A nanobody against a charged face of glutaredoxin

This site on a Eubacteriales glutaredoxin mixes charge and grease in a small space. A helix presents arginines, acids and leucines side by side, next to a lysine-bearing loop and nearby strand residues. A binder has to cover the nonpolar parts while leaving each charged group either a partner or access to water.

The target sequence: MKSFKMFYMKGCPYCRTALRVLDELKETQEKYSSVEIELIEENEQPEIAGQYDYYHVPTVYVDERKVFETQPGDSEKVIRENLIRAFDLALD

The starting nanobody: QVQLQESGGGLVQAGGSLRLSCAASEHIIGLELLGWFRQAPGKEREFVAAITVSDGTTYYADSVKGRFTISRDNAKRTQYLQMSSLKPEDTAVYYCAADYDDLIYRDGDSYEYWGQGTQVTVSS

Computed backbone of the complex, before any changes:
């Protein structure tokens, strides 16, 4: 099982969308239910977050490789599509 | 979809006690804040109490401090509102709620998940 890390920040609207979409995907897609998601709030765990090279949140790493970094203006659809891809990579 | 379900409401005499429960149908990824709100007939929904998942910090509306206690059972995905010294003005529909962060815990519009509500009636 490949690692699945998501860096996020409290108060971030994109992060709230991503968290909700993660729940929806695990609830509706049996294959994703086994993927263990490590959540890292960057202000609560700055020493961990500081080891990764990202600028925007949420950002997802699978097996320590960045697979999605949210950009300003990203829609829920874009976030969902990238979270699906991240799940699929974690199961690959 | 995650569903919250309240229970434990009912009719009680003034000065009495009730314990409300709220159970989540499944695990919520990144859950940080659990709250209770209430709405009396003809009034706006108002904040009652909240508790953080990470460290158990509690918040209370001034009108219920010292009388109500919020808690959670980590093992059961359940939160509780212990209500004592109940007054007729506590009569309302009580809603449990859950959210991903605790930054605006008093504002019901910021909570992502809601229960359907349970009636509490306090007779004089």

Numbering runs sequentially along each chain, without an antibody scheme. Nothing here has been assayed, and both the structures and the effects on binding come from a model.

At the start, the nanobody's CDR3 sets D99, D101 and E112 against target R16, with E112 also reaching R20, and lays Y100 on the target helix. Binder E32 and D102 pair with target K10, while I29 in CDR1 rests among target L22, D23, K26 and L39. Each variant is compared with the parent sequence, the best design so far, and its edits are dropped unless it becomes the new parent.

Between the parent sequence and I28S+D101E+L103N+Y113N, the parent is by far the better predicted binder. In the parent, D101 pairs with target R16, hydrogen-bonds to the G11 backbone and, like L103, lies against K10. Binder I28 and Y113 only graze the target helix. The variant has no reliable pose, and the loss cannot be assigned to any one edit.

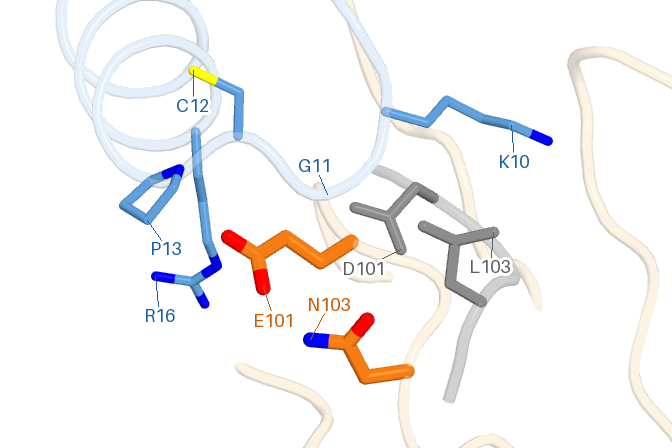
Binder edits D101E+L103N near target K10, G11, C12, P13 and R16, with old side chains gray, new ones orange and target residues blue. Here and below, any dashes link polar atoms that lie close in one sampled model; only those that persist from model to model count as bonds in the text.

With D99Y, predicted recognition of the target is much poorer. The aspartate forms a salt bridge with target R16, and the tyrosine variant finds no convincing placement. Either the lost charge or the added bulk could be responsible.

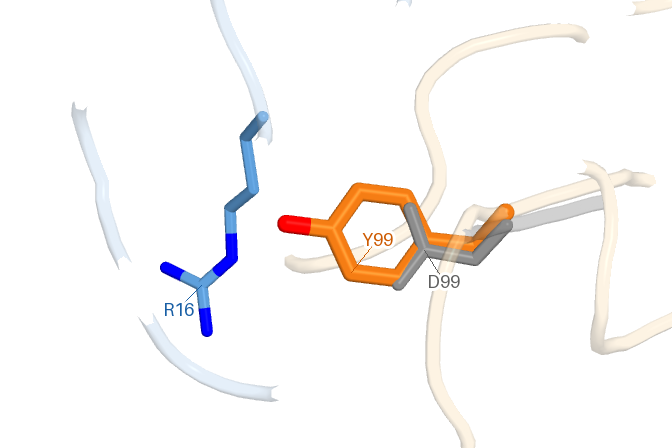
Binder edit D99Y beside target R16.

Against the parent sequence, I29L+I104G+S110G+E112D is predicted to bind more weakly. The edits reshape the side chain lying on target L22 and L39 and shorten the acid that spans R16 and R20. They also put glycines at binder 104, which has no steady contact, and 110, whose backbone bonds to target R16. No dependable pose remains to separate altered fit from a looser loop.

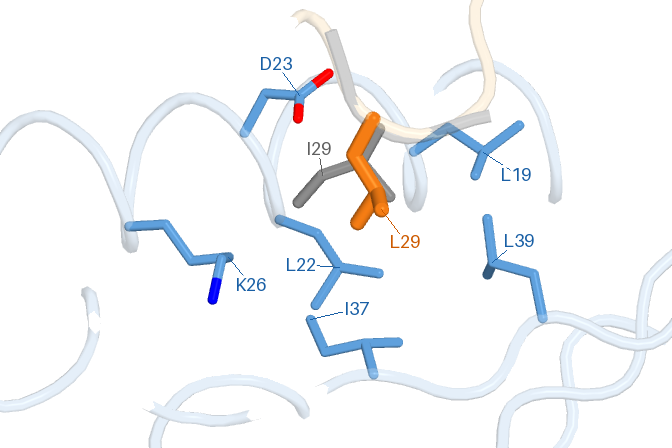
Binder edit I29L among target L19, L22, D23, K26, I37 and L39.

The computed effect of D102Y is unfavorable for binding. It removes a salt bridge to target K10, and the model can no longer place the nanobody with confidence. An aromatic ring seems a poor substitute for an acid beside this lysine.

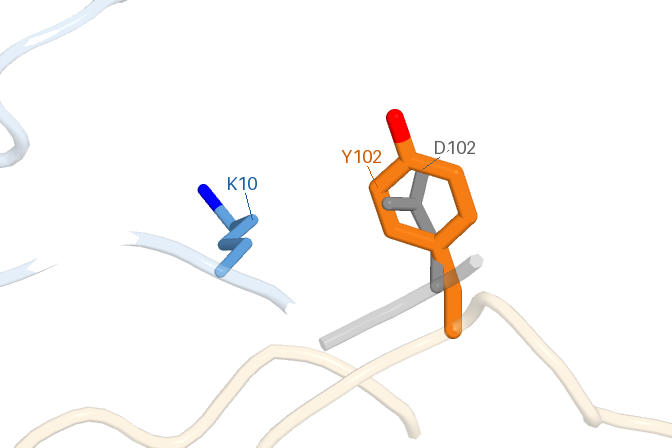
Binder edit D102Y beside target K10.

Y100N comes out as strongly affinity-reducing in the prediction. The tyrosine covers target L19 and R20 and hydrogen-bonds to D23 and the R20 backbone. Asparagine is still polar but cannot cover the same surface, which may be why the pose becomes uncertain.

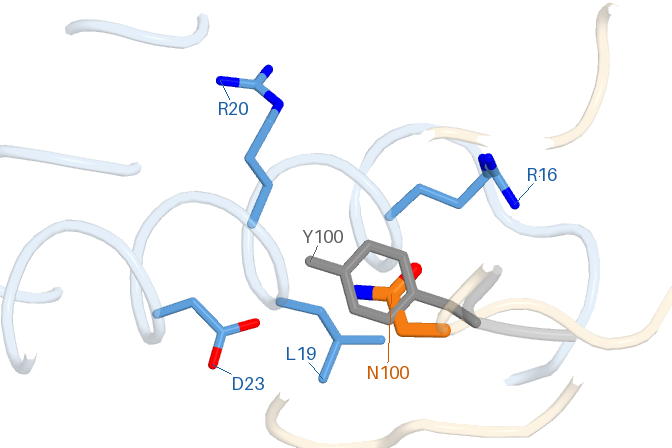
Binder edit Y100N, overlaid on the earlier design's pose, with target R16, L19, R20 and D23.

Neither S110E nor the parent sequence is clearly the better predicted binder. The serine hydrogen-bonds to target R16 through its backbone, whereas the glutamate only brushes that arginine. The extra acid makes no salt bridge, and the lost bond appears to cost little.

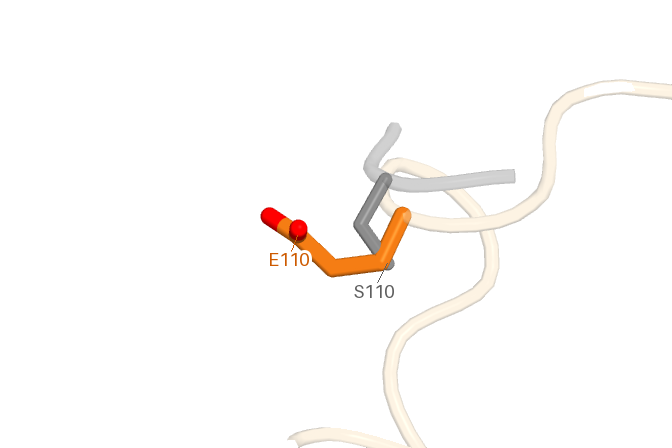
Binder edit S110E, with no target residue close enough to draw.

In the D99N variant, modelled recognition falls sharply. The salt bridge to target R16 is given up, and no trustworthy pose emerges. Asparagine is nearly the size of aspartate, so this result, taken with the tyrosine one, points to the charge as what position 99 needs.

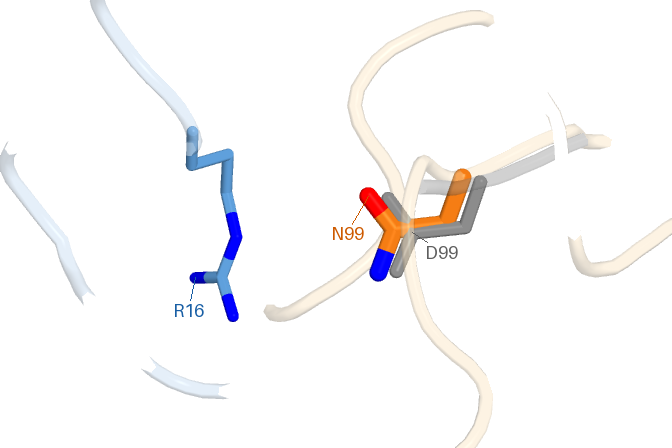
Binder edit D99N beside target R16.

Y113L is expected to bind less tightly than the parent sequence. The tyrosine makes only glancing contact with target R20 and D23, yet leucine leaves the pose unsettled. Such light contacts do not explain the loss, though the ring might help support CDR3.

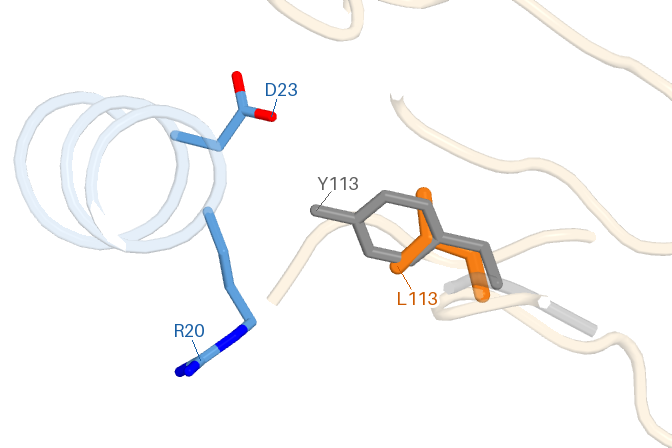
Binder edit Y113L near target R20 and D23.

For E26L, the predicted effect on binding is about neutral. Binder E26 sits against target E27, acid next to acid, and leucine keeps the contact without the like charge. Since nothing is gained, that repulsion is probably mild.

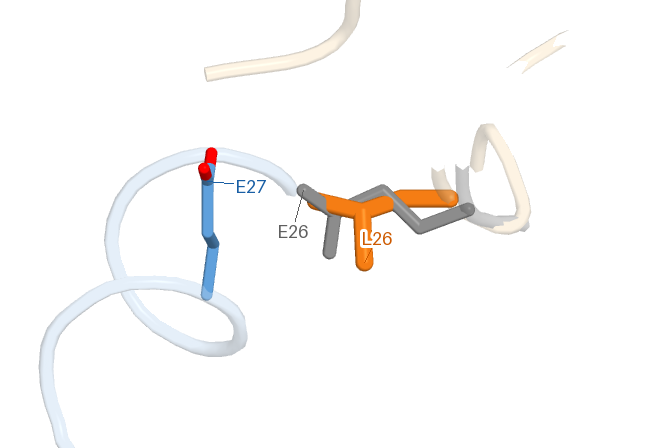
Binder edit E26L beside target E27.

The model marks Y100F as affinity-enhancing, and it becomes the parent sequence. Deleting the hydroxyl costs the hydrogen bonds to target D23 and the R20 backbone, but the ring stays on L19 and R20 and now also meets R16. A plain nonpolar ring presumably suits a bed of leucine and arginine methylenes, and the hydroxyl's bonds may not repay the cost of taking it out of water.

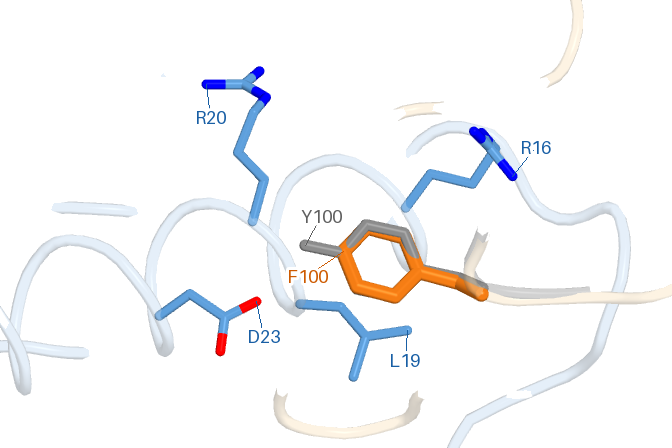
Binder edit Y100F among target R16, L19, R20 and D23.

Of G30H and the parent sequence, the variant is much the better predicted binder and takes over as parent. Glycine scarcely reaches target L19 and L39, while histidine lies against L39 and hydrogen-bonds to Y8, apparently filling vacant space. The neighboring contacts shift too. Binder H27 now rests on target D23 and E27, and I28 replaces I29 in packing against D23, while binder Q1 loses its backbone bond to target E27. Some of the gain may come from this resettling of CDR1.

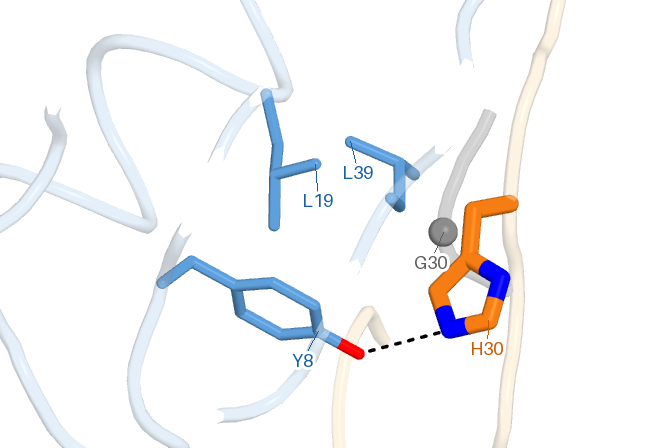
Binder edit G30H with target Y8, L19 and L39.

With Y111V, predicted recognition is far poorer. The tyrosine only skims target R16, yet the valine variant has no reliable pose. The interface contacts offer no explanation, and a role in holding the loop's shape is only a guess.

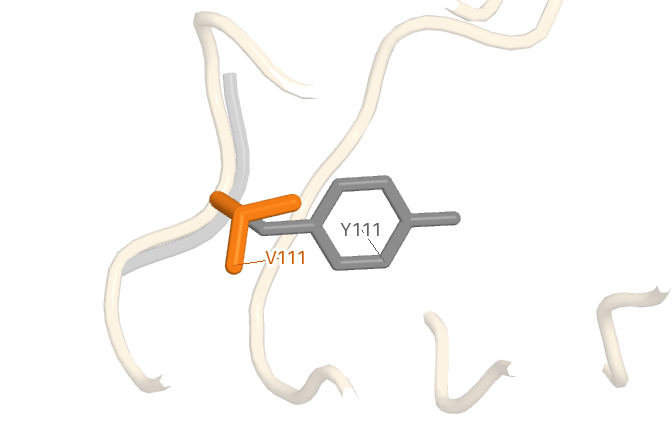
Binder edit Y111V, overlaid on the earlier design's pose, with no target residue close enough to draw.

Compared with the parent sequence, E112R is predicted to bind far more weakly. The glutamate forms salt bridges with both target R16 and R20. Arginine reaches a new partner in target E24, but it also presses a positive charge against R20. One new ion pair evidently does not make up for two lost and an added repulsion.

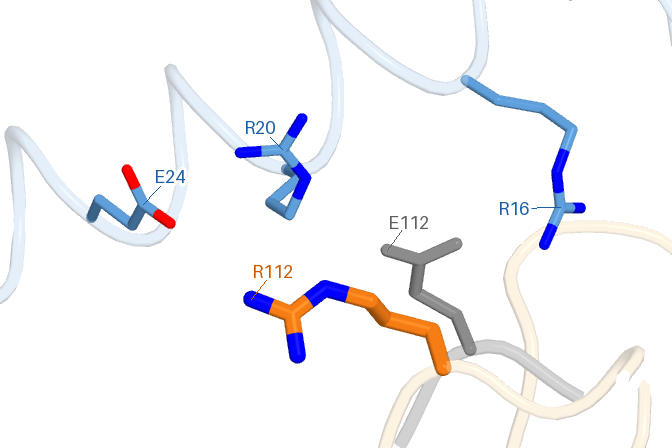
Binder edit E112R with target R16, R20 and E24.

The reversion F100Y is computed to be strongly unfavorable for binding. The hydrogen bonds to target D23 and the R20 backbone return, and the ring loses its contact with R16. The preference for phenylalanine therefore holds with binder H30 in place, even though tyrosine makes more hydrogen bonds.

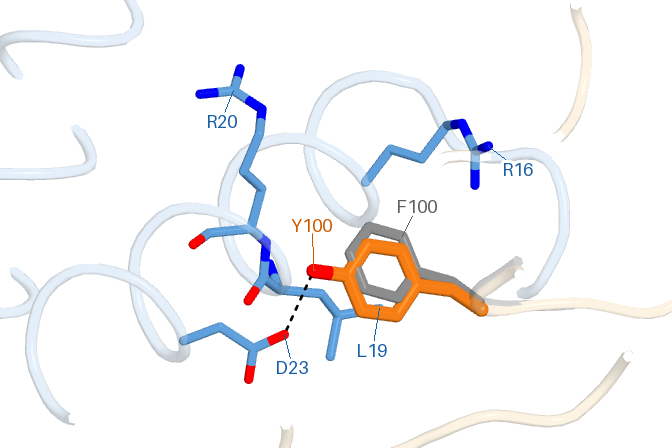
Binder edit F100Y among target R16, L19, R20 and D23.

E26D+D101W+R106E+S110A is predicted to enhance affinity, and all four edits pass into the parent sequence. Tryptophan gives up the aspartate's salt bridge to target R16 and its bond to the G11 backbone, but spreads across Y8, K10, G11, C15, R16 and L19. Binder D99 and E112 remain to pair with R16, and E112 gains packing on R20. Binder positions 26 and 106 make no steady contact before or after, and A110 loses the serine's backbone bond to target R16. The broad indole contact is the likeliest source of the gain, but no variant isolates it.

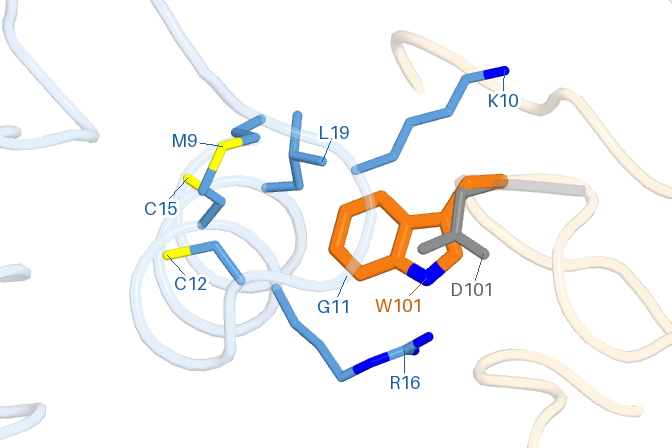
Binder edit D101W among target M9, K10, G11, C12, C15, R16 and L19.

Between H30G+F100Y+W101D+E106R and the parent sequence, the prediction favors the parent by a wide margin. Binder position 30 loses its bond to target Y8 and most of its contact with L39, and position 101 shrinks back to K10 and an R16 salt bridge. Y100 trades contact with target R16 for a bond to D23, and position 106 still has no steady partner. Binder H27 also comes off the target helix, while Q1 and I29 regain their old contacts. The result fits the earlier gains without apportioning them.

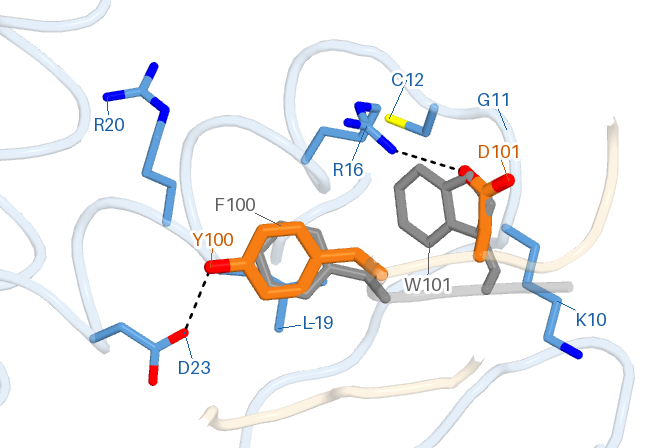
Binder edits W101D+F100Y with target K10, G11, C12, R16, L19, R20 and D23.

In H27N+D99N+F100M+Y113L, modelled recognition is much poorer, and no credible pose is found. In the parent, H27 lies on target D23, K26 and E27, D99 pairs with R16, F100 covers R16, L19 and R20, and Y113 now hydrogen-bonds to D23. D99N and Y113L each lowered predicted binding alone, so little can be concluded about the other two edits.

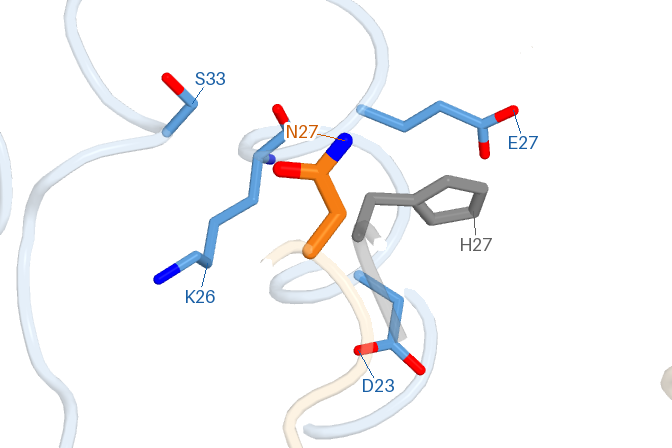
Binder edit H27N near target D23, K26, E27 and S33.

Set against the parent sequence, I28F+H30M+L103M+A110R is expected to bind far less tightly. Binder M30 touches target Y8, L19 and L39 but lacks the histidine's hydrogen bond. F28 hardly meets target D23, and binder H27 loses that residue too, while Q1 regains its bond to target E27. M103 still lies on target K10, and R110 brings a like charge to the edge of R16. A disturbed CDR1 is a plausible cause, though the edits cannot be separated.

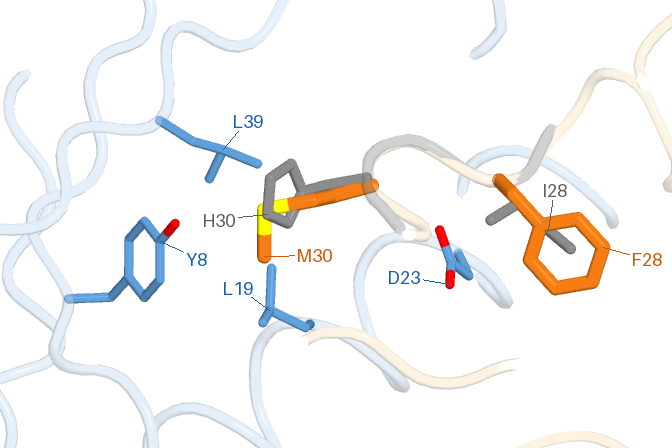
Binder edits H30M+I28F with target Y8, L19, D23 and L39.

The best design overall carries E26D+G30H+Y100F+D101W+R106E+S110A. It has a confidently modelled interface and is predicted to bind far better than the starting nanobody.

Its sequence: QVQLQESGGGLVQAGGSLRLSCAASDHIIHLELLGWFRQAPGKEREFVAAITVSDGTTYYADSVKGRFTISRDNAKRTQYLQMSSLKPEDTAVYYCAADFWDLIYEDGDAYEYWGQGTQVTVSS

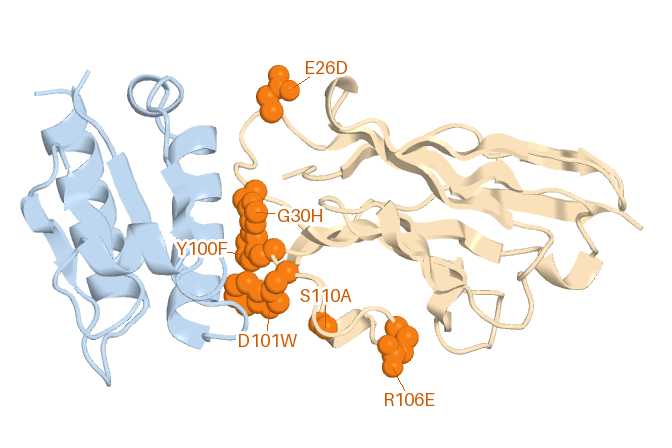
The whole final complex, with the target pale blue, the binder pale orange and side chains that differ from the start as orange spheres.

For this target, the predictions favor rings on the nonpolar surface, with acids around them to meet the basic residues. Binder position 100 does best as phenylalanine over target R16, L19 and R20, and position 30 as histidine, bonding to Y8 and covering L39. Tryptophan at 101, between the target's K10 loop and its helix, belongs to the best combination, although it is untested alone. Acids are favored at binder 99 and 112 for the target arginines, and at 102 for K10. Binder H27, I28 and I29 complete the contact along the helix, and L103 lies on target K10.

The predictions argue against neutralizing or reversing those acids, putting a hydroxyl or a small polar side chain at binder 100, and replacing binder Y111 or Y113 with aliphatic residues, however light their contacts look. Single edits at binder 26 and 110 bring no predicted gain, and an added hydrogen bond or ion pair is no guarantee of one when it displaces a better contact.